# Side-chain swaps in a minibinder against a Methylovirgula lytic transglycosylase domain-containing protein

The target sequence, possibly one domain of the full protein: MTSPLPRSIIVGIAATLLCSAAAATQSHASNFDLLIARYAHRHGIPEHLLHRLIAKESGYNAAACTRRYYGLMQITYVTARGMGYHGTPRGLLDPEVNLTYGVPYLANAYRLSGGSESRALRLYSSGYYNTAKRRHMLNEMRNAASPTLEKPASPQTVAR

The starting 66-residue minibinder: MRRLRRRRREKMNFGTYQALKNFKESGGEEALESEDISENDEEFLAEVLDEYFDDPEELKEFLREL

Backbone model:
């Protein structure tokens, strides 16, 4: 039996997982408010919390790329995969992609925090696996594909 | 060095935990055995191995226990 997993396949990827050269210095058009409101509402978190996180993590720079952290929410590729992402690491620099896979992760932190925005930010930054495990909430964590917490508010979205 | 990665596994963030669970549920253990691993999975696995595991056999053991 040969080695179950060739080291050359795995080792050859490590350098590519760091953000390439200096992050794109261009910022996207400045108005992310609509997207932020939409994604915060979809996942049942306060808009203010999402704004606080984006301001802290990237300063609203969708092209922010630091070591292994990408975009508006400075999410890692592995975390995005955990939230259901299947694209490339650099695809996380797209603002809508970043929010699609980052906001569920923050929303889980918010739920674990018991509704404390400051604690949610700390849980988001440090990871919350052990907290969720101790509280027996691992099975209740959500991802990007989880049903929205937003109730259908318009007749177009309500089954009649 | 080996102890550092074990300590990091004890502090594994939920995103990584869930990514490994998703990988297992999508047939990742079989892909690892057959060496039929997509480019995106190679990138994902390289990051996870660099951070949390000493070698691929430790990763396989972790996946079996998920």
């Amino acid at each position: 039996m040969t080695s179950p997993l060739p080291r050359s396949i795995i080792v050859g990827i490590a350098a590519t997982l760091l953000c390439s050269a200096a992050a794109a210095t261009q910022s996207h058009a400045s108005n992310f408010d609509l997207l932020i409101a939409r994604y915060a509402h979809r996942h049942g978190i306060p808009e203010h919390l999402l704004h606080r996180l984006i301001a802290k993590e990237s300063g609203y720079n969708a092209a922010a790329c630091t070591r292994r952290y990408y975009g508006l929410m400075q999410i890692t590729y592995v975390t995005a995969r955990g939230m259901g992402y299947h694209g490339t690491p650099r695809g996380l620099l797209d603002p809508e992609v970043n929010l699609t896979y980052g906001v569920p992760y923050l929303a889980n932190a918010y739920r674990l925090s018991g509704g404390s925005e400051s604690r949610a930010l700390r849980l988001y930054s440090s990871g919350y696996y052990n907290t969720a495990k101790r509280r027996h909430m691992l099975n209740e964590m959500r991802n990007a594909a989880s049903p929205t917490l937003e109730k259908p508010a318009s007749p177009q979205t309500v089954a009649r | 060095m080996r102890r550092l990665r074990r300590r990091r596994r004890e502090k594994m963030n939920f995103g990584t935990y869930q990514a490994l669970k998703n990988f297992k549920e999508s047939g990742g253990e079989e892909a690892l055995e057959s060496e039929d691993i997509s480019e995106n999975d190679e990138e994902f696995l390289a990051e996870v191995l660099d951070e949390y595991f000493d070698d691929p056999e430790e990763l396989k053991e972790f996946l079996r226990e998920l």

The site includes a helical stretch of the target carrying Y77, V78, R81, G82 and M83, a largely hydrophobic patch formed by M83, Y105, Y128, Y129, L138 and M141, and loop residues such as R68 and G127. The binder meets it mainly with its second and fourth helices. All structures and outcomes here come from prediction, so real binding may differ. Each design is built on, and compared with, the best one so far, called the baseline. Swaps always refer to binder residues.

1. F14Y adds a hydroxyl to a helix 2 ring that lies against the target's M83, Y105, Y128, Y129, L138 and M141. Applied to this binder, it is predicted to be neutral for binding. Tyrosine keeps the same neighbors, so the patch apparently accepts the hydroxyl without gaining from it here. The baseline keeps F14.

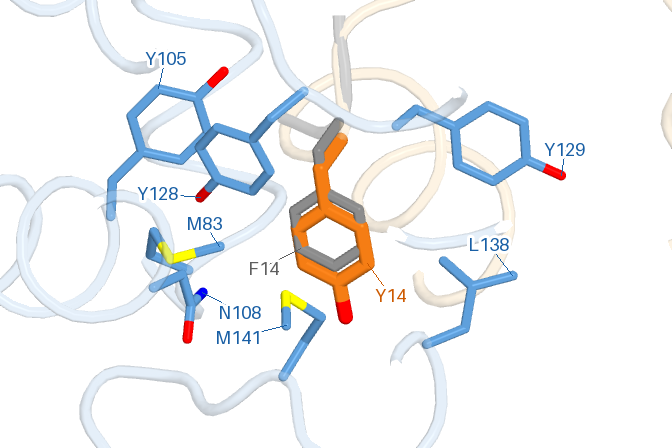
F14Y among the target's M83, Y105, Y128, Y129, L138 and M141, with the old side chain gray, the new one orange and target residues blue. Only one of the repeated predictions is pictured each time, with dashes for its possible hydrogen bonds; some don't hold up in repeat predictions, and the text doesn't count them.

2. E42I/V48Y alters two helix 4 residues: E42 touches the target's I9, and V48 touches its V78. The pair seems strongly unfavorable to predicted binding and is dropped. The binder no longer has a reliable placement, so there are no new contacts to read. A tyrosine may be too large for the valine-to-valine contact, though this design alone cannot separate the swaps.

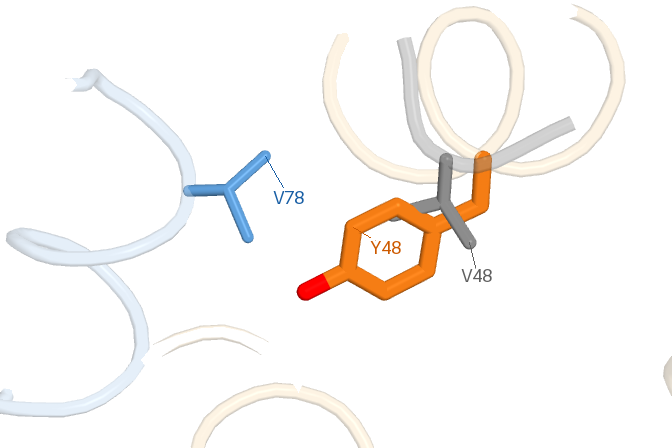
V48Y beside the target's V78.

3. E42I now comes alone, replacing the glutamate next to the target's I9. It is neutral for predicted binding and is not kept. The isoleucine only grazes I9, so its hydrophobicity probably buys little. This points to V48Y, alone or in combination, as the trouble in design 2.

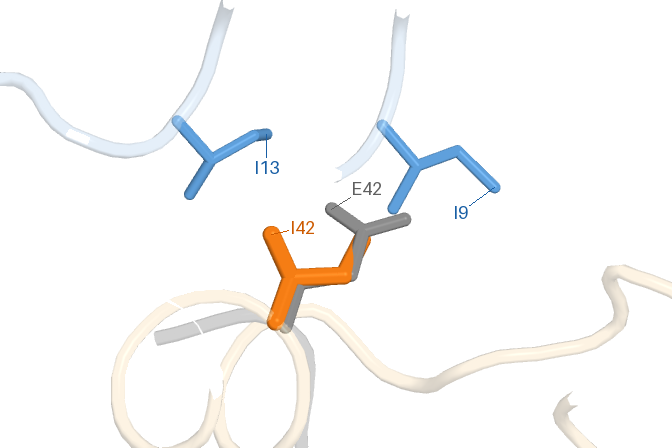
E42I with the target's I9 and I13.

4. Y17Q/E43Q replaces a helix 2 ring resting on the target's Y129 and a helix 4 glutamate touching its P89. In this binder, the pair is predicted to be beneficial, and it becomes the baseline. Q17 still meets Y129, while Q43 contacts Y77 instead of P89. Binder F14 gains a backbone-to-backbone hydrogen bond with the target's G127, although binder E10 loses its backbone bond to N130 and binder P56 leaves the target's L5. A small reseating of the binder may explain the gain, but neither swap can be credited alone.

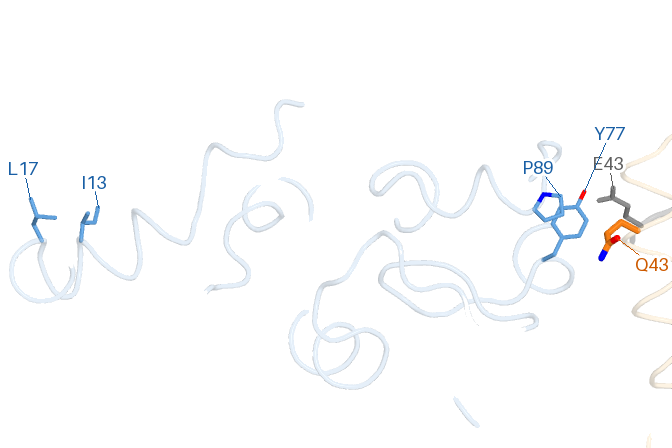
E43Q with the target's I13, L17, Y77 and P89.

5. Q18H puts a ring where a helix 2 glutamine lies over the target's G82. Placed in the baseline, it appears highly unfavorable to predicted binding and is discarded. The model cannot settle on a bound arrangement. Glycine lets a partner come close to the helix backbone, and a rigid imidazole may fit there less well than a flexible chain.

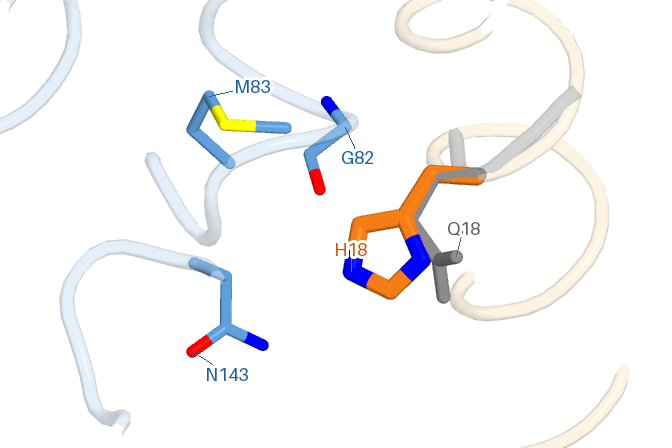
Q18H, overlaid on the earlier design's pose, with the target's G82, M83 and N143.

6. F14R/D50W changes the ring in the target's hydrophobic patch and the helix 4 aspartate that forms a salt bridge with its R68. The pair is very unfavorable for computed binding, and the baseline stands. No dependable complex emerges. Either swap could be responsible: one brings a charge among aromatic and methionine side chains, and the other trades an ion pair for bulk.

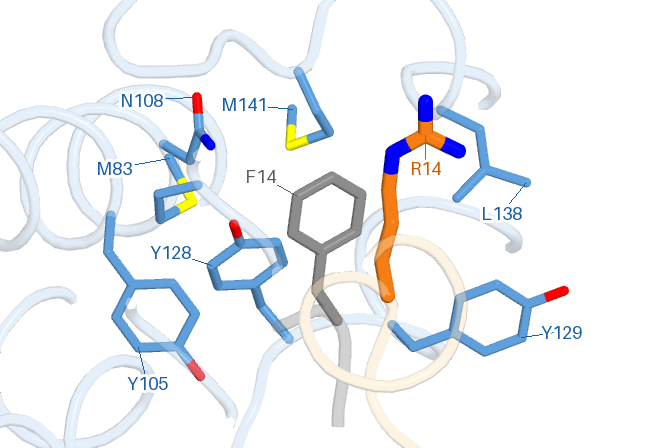
F14R among the target's M83, Y105, Y128, Y129, L138 and M141.

7. Q17L/F44Y changes the glutamine on the target's Y129 and a helix 4 phenylalanine nestled against its Y77, V78 and R81. Applied together, they are predicted to be severely detrimental and are not kept. The binder's position becomes uncertain. The added hydroxyl at 44 may lack room or a partner, or branched leucine may suit Y129 less well than tyrosine or glutamine does; the pairing leaves this open.

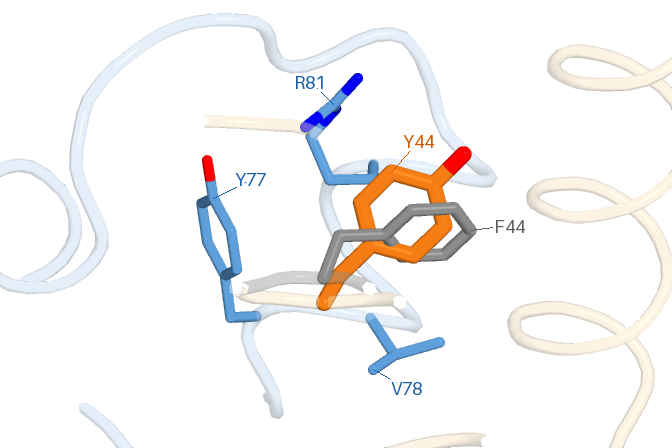
F44Y with the target's Y77, V78 and R81.

8. N13Y enlarges a loop residue just before helix 2 that contacts the target's G127. On the baseline, it looks strongly unfavorable to predicted binding and is set aside. No convincing docked structure remains. The next binder residue, F14, bonds to the G127 backbone, so a large ring at 13 plausibly obstructs that close approach.

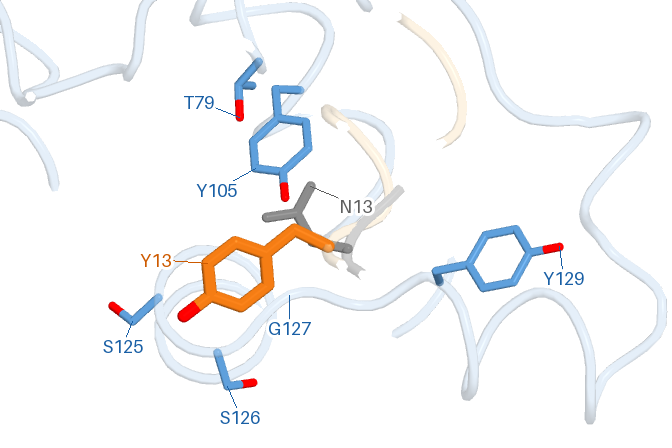
N13Y with the target's T79, Y105, S125, S126, G127 and Y129.

9. F14Y returns, now alongside Q17 and Q43, where F14 contacts the target's M83, Y105, Y128, Y129 and M141 and bonds to the G127 backbone. The swap is favorable for predicted binding and joins the baseline. Y14 keeps those contacts and also reaches L138, and binder E10 recovers its backbone hydrogen bond to the target's N130. The same swap made no real difference in design 1, so its value seems to depend on the seating that came with Y17Q/E43Q. The hydroxyl has no evident hydrogen-bond partner on the target; the longer side chain may simply fill the patch better.

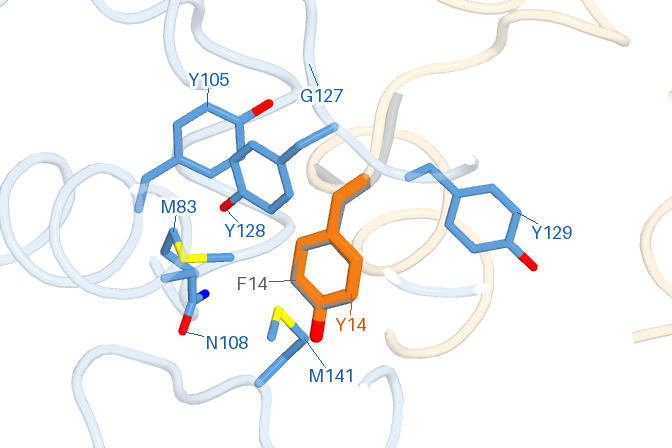
F14Y among the target's M83, Y105, G127, Y128, Y129 and M141.

10. A19F/E51I changes a helix 2 alanine against the target's V78 and R81, and a helix 4 glutamate paired with its R68. In this binder, the swaps are expected to harm binding greatly, and they are dropped. The complex is no longer modelled with confidence. Phenylalanine may crowd a space suited to a methyl group, and isoleucine cannot form the salt bridge, so either could contribute.

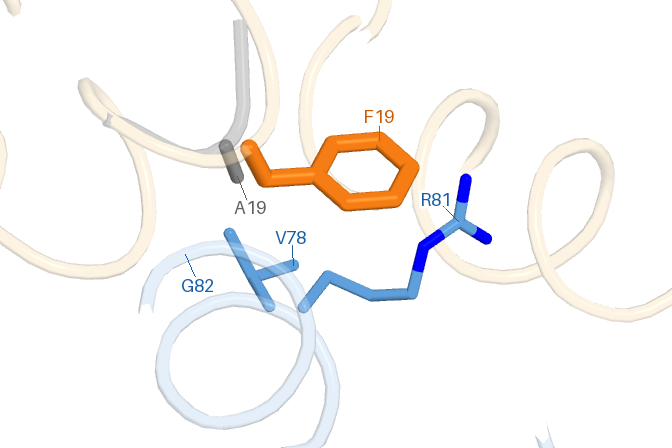
A19F, overlaid on the earlier design's pose, with the target's V78, R81 and G82.

11. N13S/S26E shortens the loop residue on the target's G127 and adds a charge at a helix 2 position with no stable target contact. The pair appears favorable to predicted binding and becomes the baseline. S13 stays against G127, E26 just brushes the target's H86, and binder E47 gains a contact with R68. A small residue at 13 makes sense given design 8, but these modest contact changes do not show which swap helps.

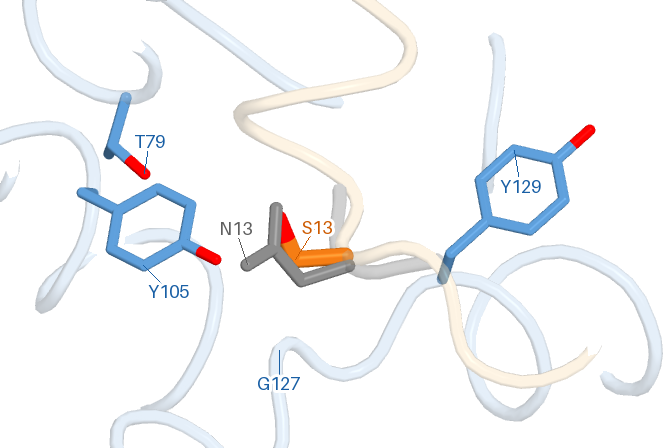
N13S, with the old binder overlaid on the new pose, beside the target's T79, Y105, G127 and Y129.

12. Q18M/E33D changes the glutamine over the target's G82 and a helix 3 residue with no consistent target contact. The pair is neutral for computed binding and is not adopted. M18 still covers G82, and D33 makes no lasting contact. Since methionine works where histidine did not, position 18 probably needs a flexible, unbranched shape more than an amide.

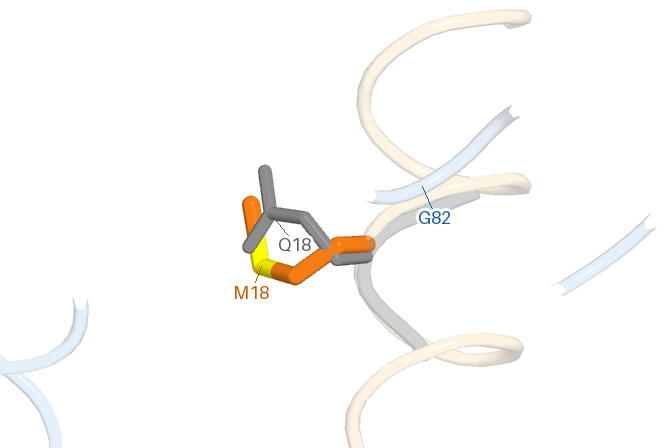
Q18M beside the target's G82.

13. E42Q/E47D alters helix 4, where E42 by now has no regular target contact and E47 touches the target's R68 and V78. Applied to this binder, the swaps are predicted to be neutral, so the baseline stays. Q42 remains unengaged, while D47 forms a salt bridge with R68 but loses V78. The ion pair may roughly offset the lost packing.

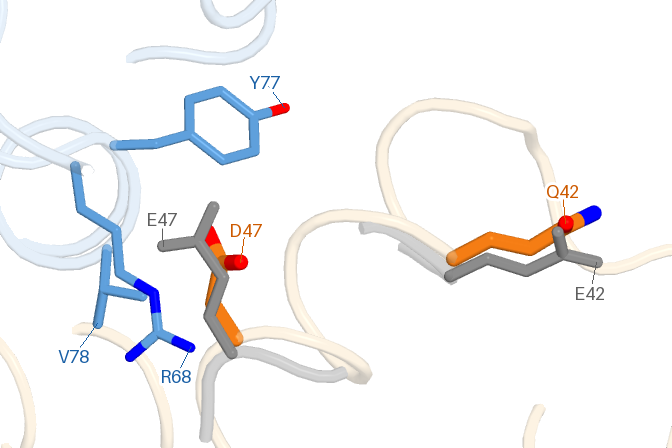
E47D and E42Q with the target's R68, Y77 and V78.

14. E42Q/A46S changes two helix 4 residues that have no persistent hold on the target. The pair seems inconsequential for predicted binding and is not carried forward. Neither new side chain finds a stable partner, which suggests these positions lie outside the working interface.

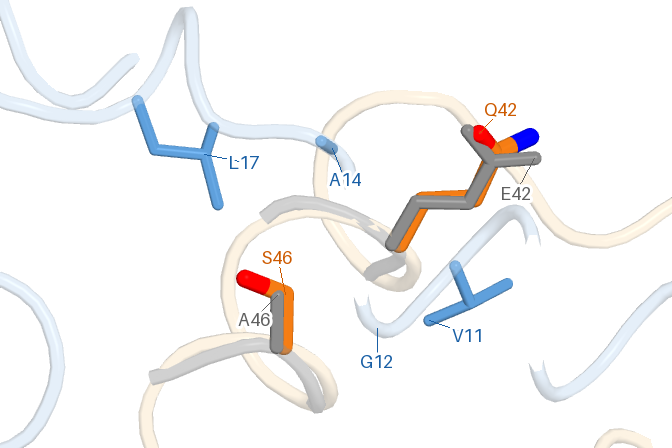
A46S and E42Q with the target's V11, G12, A14 and L17.

15. A46S/E47D combines the swap at the unengaged alanine with shortening the glutamate on the target's R68 and V78. It is neutral for modelled binding, and the baseline is unchanged. S46 stays free of steady contacts, and D47 again gives up V78 while bridging to R68. Either acid appears adequate at 47.

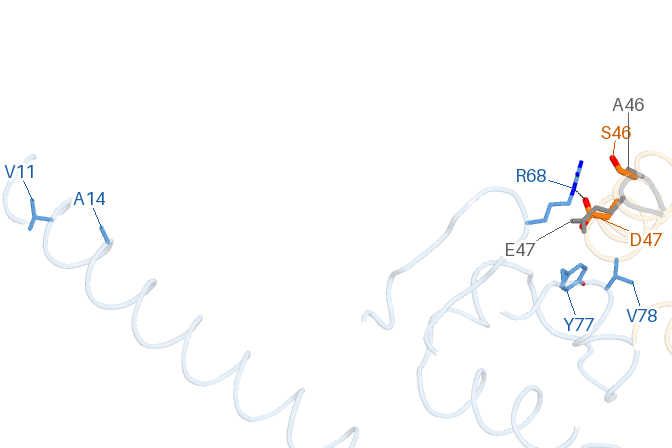
E47D and A46S with the target's V11, A14, R68, Y77 and V78.

16. E10K/A19N reverses the charge of a helix 1 residue whose backbone bonds to the target's N130, and enlarges the alanine against its V78 and R81. The pair is predicted to be highly detrimental to binding and is discarded. The binder has no well-defined position on the target. Lysine could in principle keep a backbone bond, and both designs that enlarge A19 fare badly, so crowding at 19 is the likelier cause. Neither design isolates it, however, and the charge reversal may also matter.

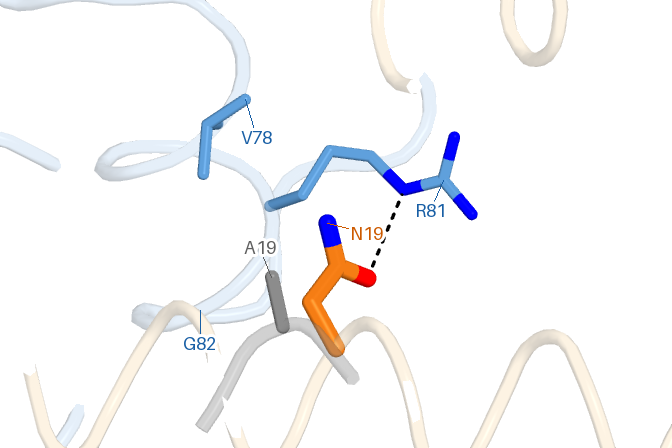
A19N with the target's V78, R81 and G82.

The best design overall is design 11, which carries N13S/F14Y/Y17Q/S26E/E43Q. It is predicted to bind far better than the start, with a confidently modelled interface.

Its sequence: MRRLRRRRREKMSYGTQQALKNFKEEGGEEALESEDISENDEQFLAEVLDEYFDDPEELKEFLREL

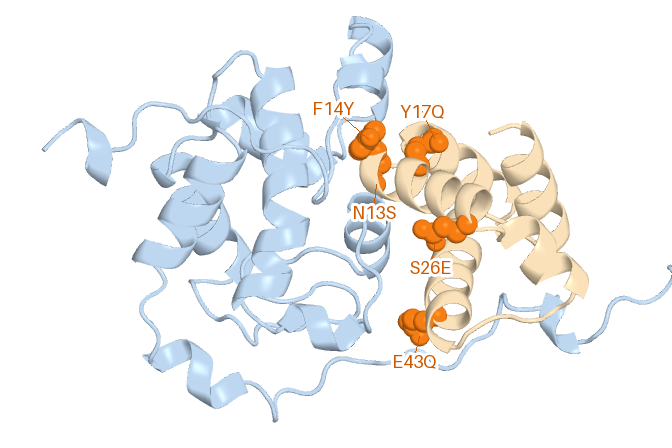
The whole final complex, with the target pale blue, the binder pale orange and side chains that differ from the start as orange spheres.

For this target, the predictions favor an aromatic ring at binder position 14, filling the patch of M83, Y105, Y128, Y129, L138 and M141 while its backbone bonds to G127. Tyrosine is preferred once Q17 and Q43 are present, lying against the target's Y129 and Y77 respectively. Position 13 suits a small side chain such as serine, and position 18 a flexible glutamine or methionine over the target's G82.

Around the target's Y77, V78 and R81, the predictions favor keeping the binder's small A19, aromatic F44 and compact V48, although each was changed only alongside another swap. Polar contacts complete the modelled interface: binder N22 bonds to the backbone of R81 and G82, D41 pairs with R81, and D50 pairs with R68, with either acid at 47 nearby. Binder positions 33, 42 and 46 tolerate the swaps tried. The clearest things to avoid are tyrosine at 13 and histidine at 18. With less certainty, the predictions also argue against bulk at 19 or 48, a charge at 14, leucine at 17 together with tyrosine at 44, and removing the acids that face R68.